The target is a bacterial ribbon-helix-helix protein of the CopG family.

Target sequence: MGELKHRLTVRLTDEHVTHLNNLANASGLKRNEVMRRLLLSEQIPSAAERRDIQQILRVQKEQNRLGGLLKKALTEREEKASLRRTLAEIERNAAELRRLIGHIRGVS

Starting binder: MENLSLKELKDLYEKSMEESEKQFRKIMDLKENGENSEEAEKKHAKAMEDEKLFGALLIKKIKKQFFGL

Predicted complex (target, then binder):
Amino acid sequence: MGELKHRLTVRLTDEHVTHLNNLANASGLKRNEVMRRLLLSEQIPSAAERRDIQQILRVQKEQNRLGGLLKKALTEREEKASLRRTLAEIERNAAELRRLIGHIRGVS
Amino acid sequence: MENLSLKELKDLYEKSMEESEKQFRKIMDLKENGENSEEAEKKHAKAMEDEKLFGALLIKKIKKQFFGL
Repeated sequence: MGELKHRLTVRLTDEHVTHLNNLANASGLKRNEVMRRLLLSEQIPSAAERRDIQQILRVQKEQNRLGGLLKKALTEREEKASLRRTLAEIERNAAELRRLIGHIRGVS
Repeated sequence: MENLSLKELKDLYEKSMEESEKQFRKIMDLKENGENSEEAEKKHAKAMEDEKLFGALLIKKIKKQFFGL
């Protein structure tokens, strides 16, 4: 791991360069060193993992429809506080999953 | 739990949502017919707890695997 044997060329947007410069300035590292450290720390989903992540979104779209029906039923009748709490956690989890998956898909 | 893959957690999450829908529909059908729904309500609550659990585990897995957290 210490030898720099390979050279790659990549074209970057102004936003990429601005962010890279900010990281280099904040860290005191050369831009190439920042890029090397980022490559080792970042994970890019495989094609299979992208399909799995997309399936999570599709399942949530169906659940949002059912969640609306369940919420109406709970509102129209007496329900246990524990069931309402569990539903709230489920909705919170679904929203967080959508946020995280959106970031992975490159919409940062 | 930490040994479960992204695919396995996705499948468990999906299965829990399918079970929750199944039992919810069963509860509504039983109540409409004036029949006892207690067992279906227990299964529905269990499925919701599973959905909560696997949703939380998916969040943890995604954060660890793709965000270095």

All structures and binding outcomes here are computed predictions, not measurements.

## Trial 1: K7R and G55H

Problem: Binder Lys7, in helix 1, rests against target Asp52, while Gly55, in helix 2, grazes target Asn93 and Leu97. What do K7R and G55H do?

Solution: The variant comes out far behind the starting design in the prediction, so both edits are dropped. It has no reliable bound structure. Histidine may not fit where glycine lets the helices approach closely.

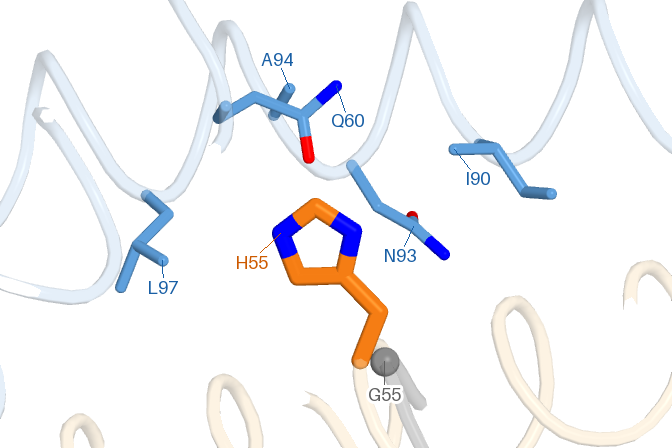
G55H, with the old residue in gray, the new side chain in orange and target residues, including Asn93 and Leu97, in blue. In every panel, a dashed line is a polar contact in that particular model; only those that persist from model to model count as bonds in the text.

## Trial 2: E49T and G55H

Problem: Binder Glu49 hydrogen-bonds to target Thr86. What if G55H is paired with E49T instead?

Solution: This is also a far poorer predicted binder, and the starting design stays. Again the binder cannot be placed with confidence. Suspicion falls on the shared G55H, though it is not tested alone.

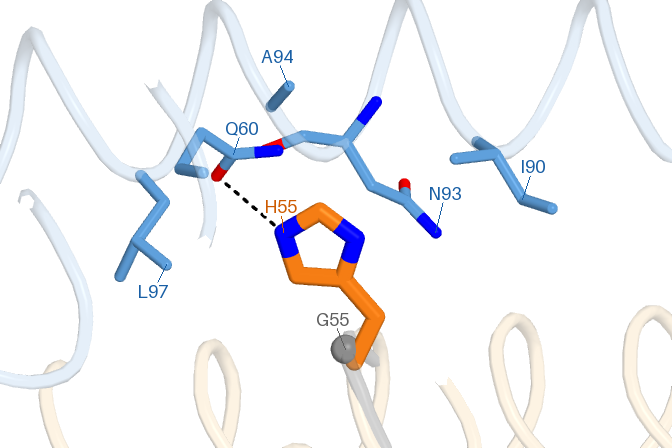
G55H among target Ile90, Asn93, Ala94 and Leu97.

## Trial 3: K22E and R25K

Problem: In binder helix 1, Lys22 has no consistent target partner, and Arg25 sits near the similarly positive target Arg65. How do K22E and R25K fare?

Solution: They come out about level in the prediction and are not kept. Lys25 reaches target Leu66 but remains positive, while binder Ile59 loses target Leu100, so the changes may cancel.

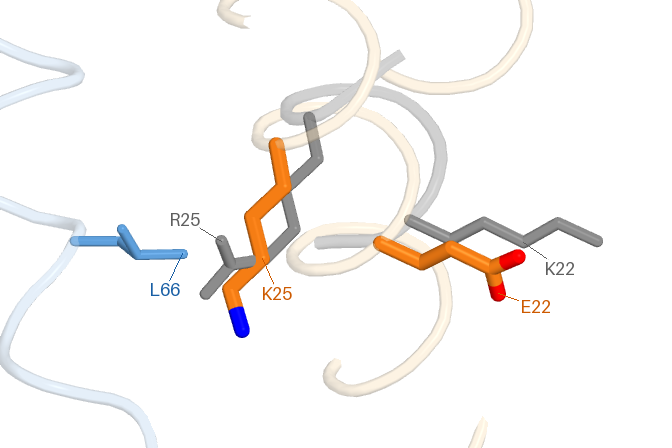
R25K and K22E, with target Leu66.

## Trial 4: E14W and Q65N

Problem: Binder Glu14 lies against target Val59, and Gln65, late in helix 2, hydrogen-bonds to target Glu49. What follows from E14W and Q65N?

Solution: Predicted binding is about the same, so neither edit stays. Tryptophan finds no partner beyond Val59 despite its size, and the shorter asparagine loses the hydrogen bond.

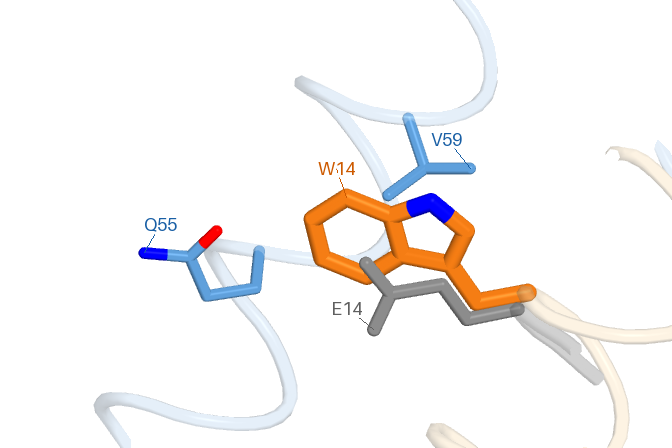
E14W beside target Gln55 and Val59.

## Trial 5: E14V and M17I

Problem: Binder Glu14 and Met17, a turn apart, both touch target Val59, and Met17 also meets target Gln63. What about E14V and M17I?

Solution: The pair comes out ahead in the prediction and gives the best design so far. Both positions keep their partners, binder Tyr13 joins them on Val59, and binder Lys10 gains a salt bridge to target Asp52. Compact, branched side chains may seat the helix more snugly.

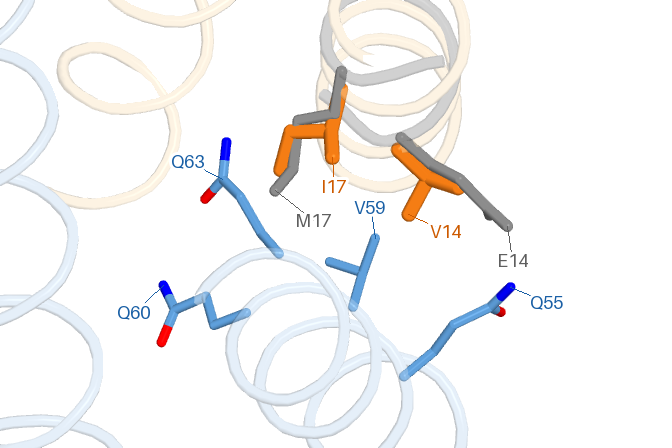
E14V and M17I facing target Gln55, Val59, Gln60 and Gln63.

## Trial 6: I59L and F66L

Problem: In binder helix 2, Ile59 contacts target Asn93, Glu96 and Leu97, while Phe66 nestles among target Gln43, Pro45, Glu49, Ile53 and Ile104. How do I59L and F66L compare?

Solution: They are expected to hurt badly and are discarded. No dependable complex emerges. Leucine is hydrophobic too, which suggests that shape matters at one or both sites.

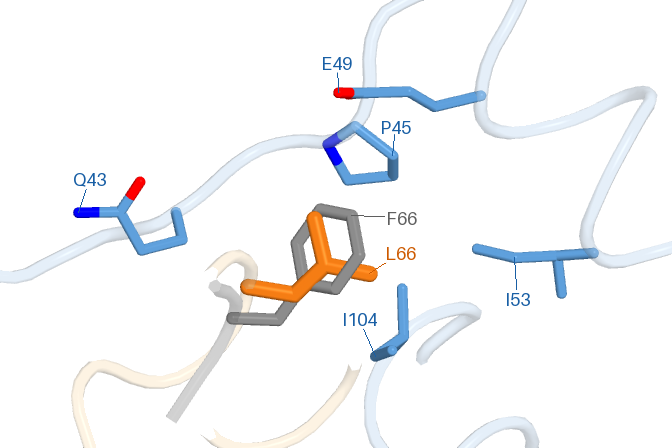
F66L, overlaid on the earlier design's pose, near target Pro45, Ile53 and Ile104.

## Trial 7: I17Q

Problem: Binder Ile17 leans on target Val59 and Gln63. What does the polar edit I17Q do?

Solution: The prediction hardly moves, so isoleucine stays. Glutamine touches target Val59 and Glu62, and binder Tyr13 gains a hydrogen bond to target Gln63. Position 17 apparently need not be strictly hydrophobic.

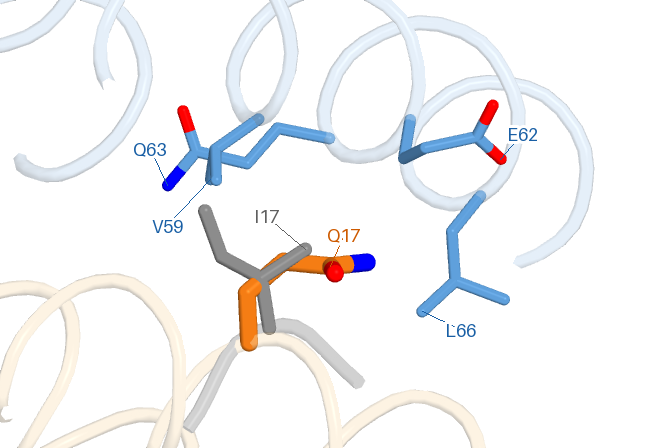
I17Q with target Val59, Glu62, Gln63 and Leu66.

## Trial 8: K7Y

Problem: Binder Lys7 lies alongside target Asp52. What happens when K7Y trades its charge for a ring?

Solution: The variant is expected to bind about equally well and is not kept. Tyrosine touches the same aspartate, so the positive charge seems dispensable.

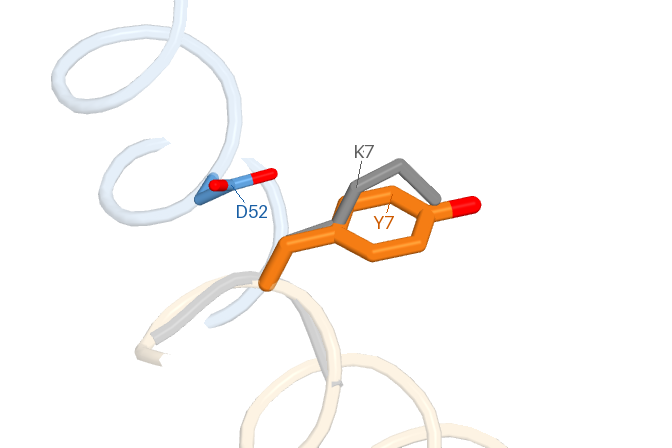
K7Y next to target Asp52.

## Trial 9: I59H and F66W

Problem: Binder Ile59 sits by target Leu97, and Phe66 by target Pro45 and Ile104. How does the design respond to I59H and F66W?

Solution: It is expected to be a much weaker binder, and both edits are dropped. There is no trustworthy structure to inspect. Histidine may be too polar or tryptophan too bulky, but the pairing hides which matters.

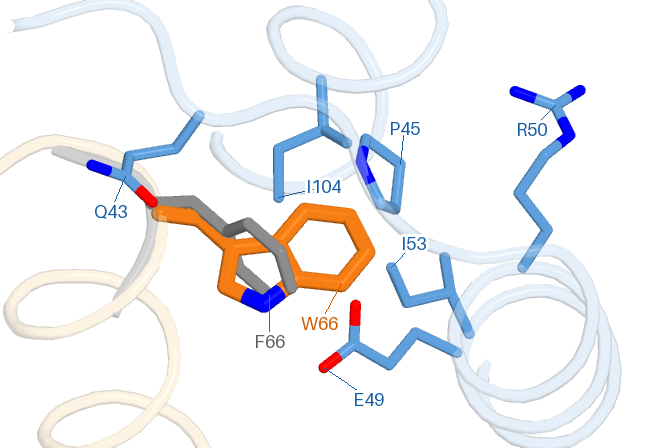
F66W, superimposed on the earlier design's pose, with target Pro45, Glu49, Ile53 and Ile104.

## Trial 10: K10E

Problem: Binder Lys10 forms a salt bridge with target Asp52, hydrogen-bonds to target Gln55 and touches target Ile56. What does the charge reversal K10E do?

Solution: It gives a poorer predicted binder, so lysine remains. Glutamate loses both polar links and places its negative charge beside Asp52. Repulsion may explain why binder Leu6 and Lys7 lose contacts too.

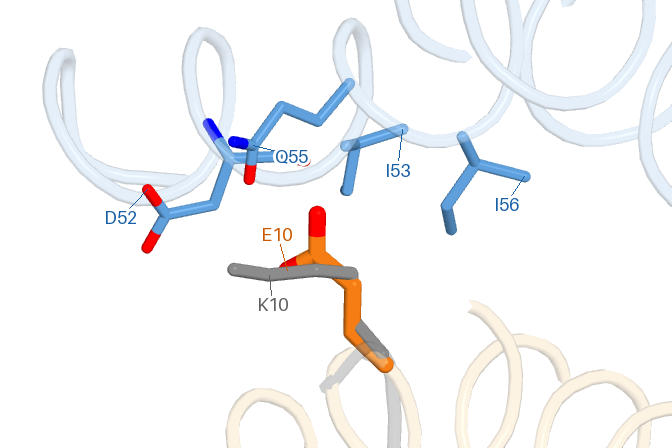
K10E facing target Asp52, Gln55 and Ile56.

## Trial 11: E21S

Problem: Midway along helix 1, binder Glu21 rests on target Leu66. What is the effect of E21S?

Solution: The edit is expected to help and joins the best design so far. Serine keeps the Leu66 contact and hydrogen-bonds to target Glu62, while binder Tyr13 bonds to target Gln63. A small hydroxyl probably suits Glu62 better than another acid does.

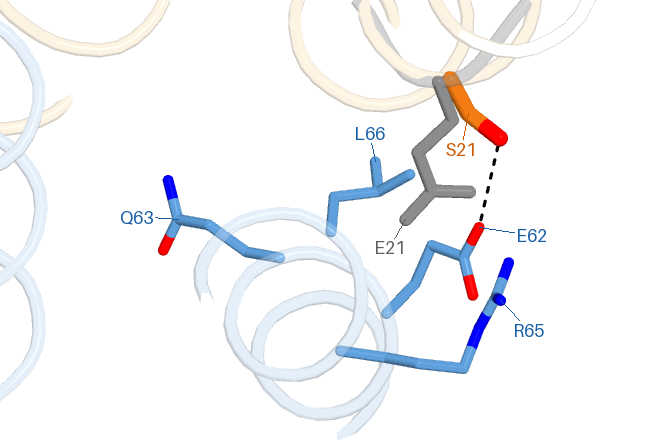
E21S near target Glu62, Arg65 and Leu66.

## Trial 12: K31Y

Problem: Binder Lys31, late in helix 1, only brushes Arg77 and Glu78 in a target loop. Does K31Y change anything?

Solution: Predicted binding stays about level, and lysine is retained. Tyrosine merely skims Arg77, perhaps too lightly to matter.

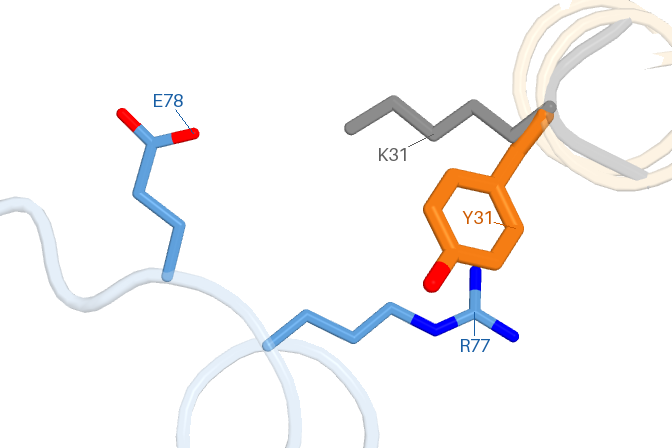
K31Y by target Arg77 and Glu78.

## Trial 13: S21E and A56S

Problem: Binder Ser21 hydrogen-bonds to target Glu62, and Ala56, in helix 2, just reaches target Asn93. Where do S21E and A56S leave the design?

Solution: It comes out behind in the prediction, so neither is kept. Ser56 gains a hydrogen bond to Asn93, but the Glu62 bond disappears and binder Tyr13 loses contacts. Given trial 11, the returning glutamate is the likelier cause.

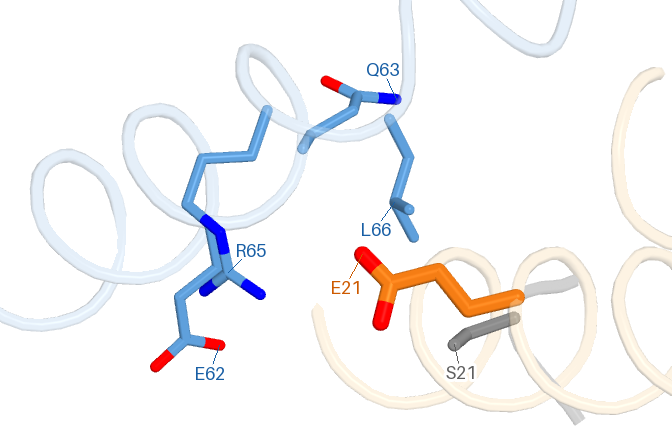
S21E with target Glu62, Gln63, Arg65 and Leu66.

## Trial 14: R25D and E38K

Problem: Binder Arg25 now forms a salt bridge with target Glu62 but remains near target Arg65. Binder Glu38, early in helix 2, has no regular target contact. What do the reversals R25D and E38K bring?

Solution: They make a better predicted binder, now the best design so far. Asp25 has no steady partner, while Lys38 forms a salt bridge with target Glu78. Binder Lys31 and Glu41 also gain hydrogen bonds to target Glu76 and Arg77, respectively. The benefit could come from gripping this loop, easing repulsion with Arg65, or both.

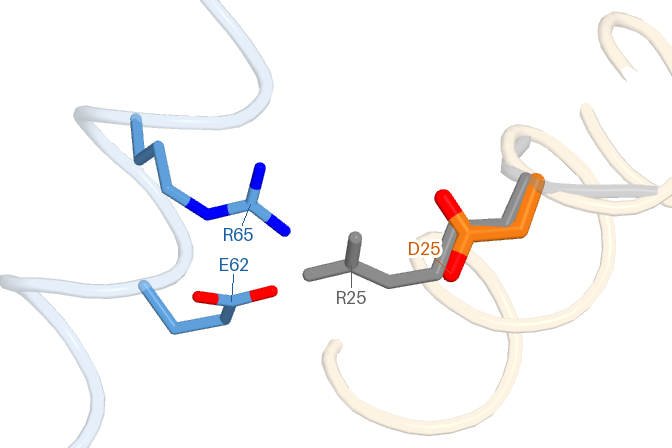
R25D with target Glu62 and Arg65.

## Trial 15: K7N and E51I

Problem: Binder Lys7 touches target Asp52, while Glu51, in helix 2, hydrogen-bonds to target Gln63 and lies against target Ile90. How do K7N and E51I fare?

Solution: They fall far behind in the prediction and are set aside. No convincing bound arrangement appears. Since position 7 tolerates tyrosine, losing Glu51's polar link is a plausible cause, though neither edit is isolated.

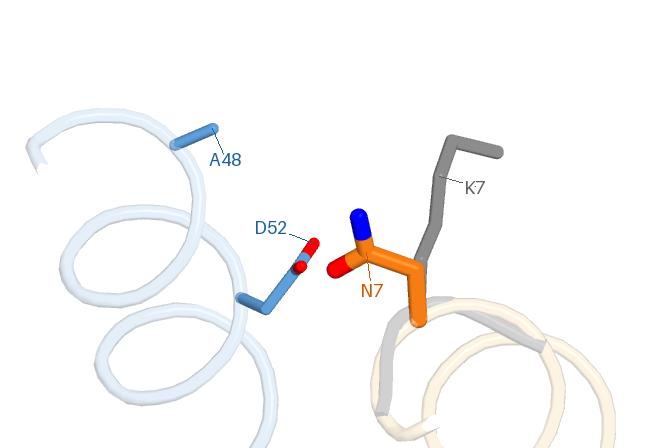
K7N, placed on the earlier design's pose, beside target Ala48 and Asp52.

## Trial 16: F24E

Problem: Binder Phe24, in helix 1, spans target Leu66, Leu69, Leu70 and Ala73. What does F24E do?

Solution: The variant is expected to be a weaker binder, so phenylalanine stays. Glutamate keeps only the Leu70 contact, and a charged group is probably poor cover for this hydrophobic patch.

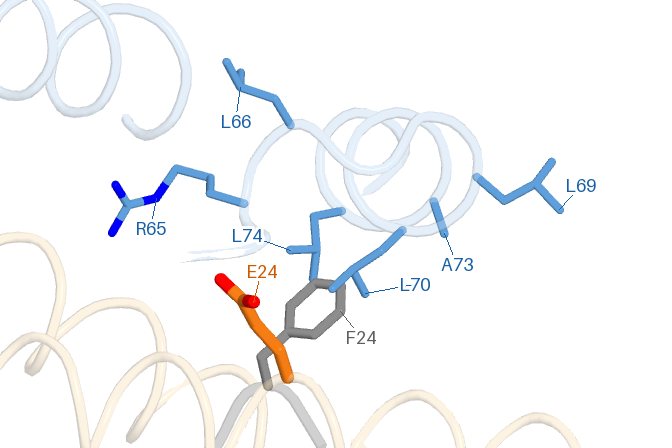
F24E facing target Leu66, Leu69, Leu70 and Ala73.

## Trial 17: F67I

Problem: At the end of helix 2, binder Phe67 meets target Leu100, His103 and Ile104. What comes of F67I?

Solution: It is expected to make little difference and is not adopted. Isoleucine holds only His103, suggesting that the other contacts at this edge contribute little.

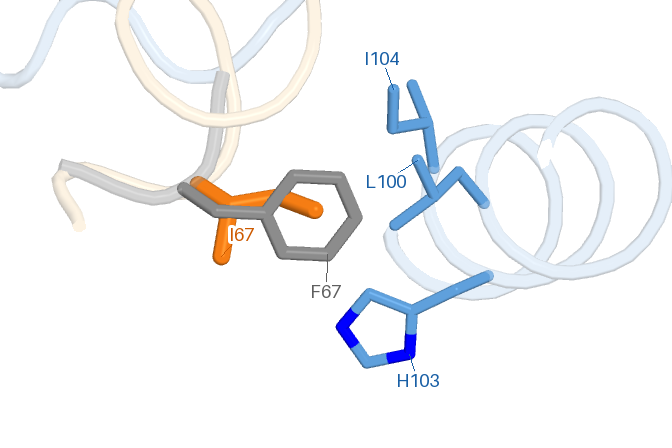
F67I alongside target Leu100, His103 and Ile104.

## Trial 18: L6E and S20T

Problem: In binder helix 1, Leu6 lies against target Glu49 and Asp52, and Ser20 grazes target Leu66. What about L6E and S20T?

Solution: Together they are expected to hurt, and both are dropped. Thr20 still only grazes Leu66, whereas Glu6 sits close to both target acids. Repulsion is the likelier explanation, echoing K10E.

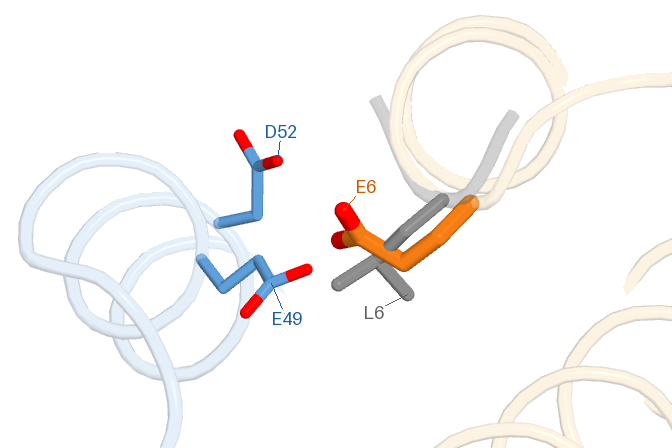
L6E next to target Glu49 and Asp52.

## Trial 19: M48S

Problem: From helix 2, binder Met48 reaches among target Leu70, Leu83, Thr86, Leu87 and Ile90. How does M48S compare?

Solution: It is a far poorer predicted binder, so methionine stays. Serine makes no lasting contact, and the binder shifts on the target. Methionine's long, nonpolar side chain seems to anchor it between the target's helices.

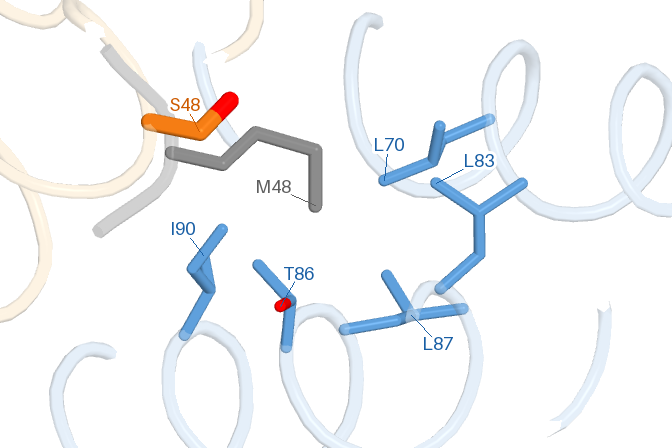
M48S amid target Leu70, Leu83, Thr86, Leu87 and Ile90.

## The best design overall

The best design carries E14V, M17I, E21S, R25D and E38K. It comes out far ahead of the start in the prediction, with a confidently modelled interface.

Final binder: MENLSLKELKDLYVKSIEESSKQFDKIMDLKENGENSKEAEKKHAKAMEDEKLFGALLIKKIKKQFFGL

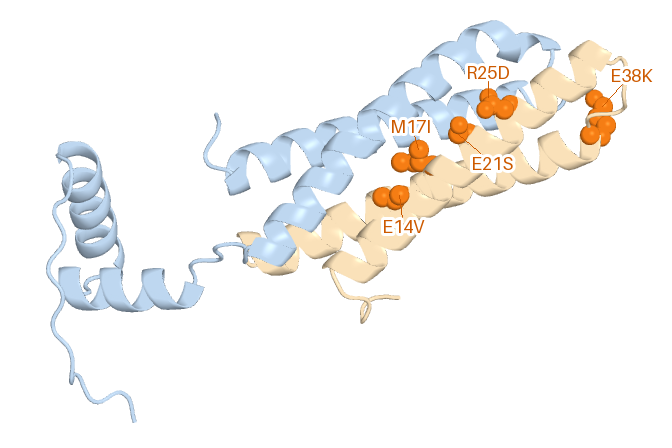
The final complex, with the target pale blue, the binder pale orange and side chains that differ from the start as orange spheres.

## What this target wants

The predictions favor large hydrophobic side chains on the target's leucine-rich surface, most clearly binder Met48 and also Phe24. They also favor keeping binder Ile59 and Phe66 for packing, Glu51 for its hydrogen bond and tiny Gly55, although that evidence comes only from paired edits.

Near the target's acids, they favor positive charges or hydrogen-bond donors: binder Lys10 for target Asp52, Ser21 for target Glu62 and possibly Lys38, introduced together with Asp25, for target Glu78. Binder Val14 and Ile17 jointly suit target Val59, while binder positions 7, 17, 31 and 67 allow some variation.

The predictions argue against acids at binder positions 10, 21, 24 and probably 6, a small polar residue at 48, and probably bulk at 55.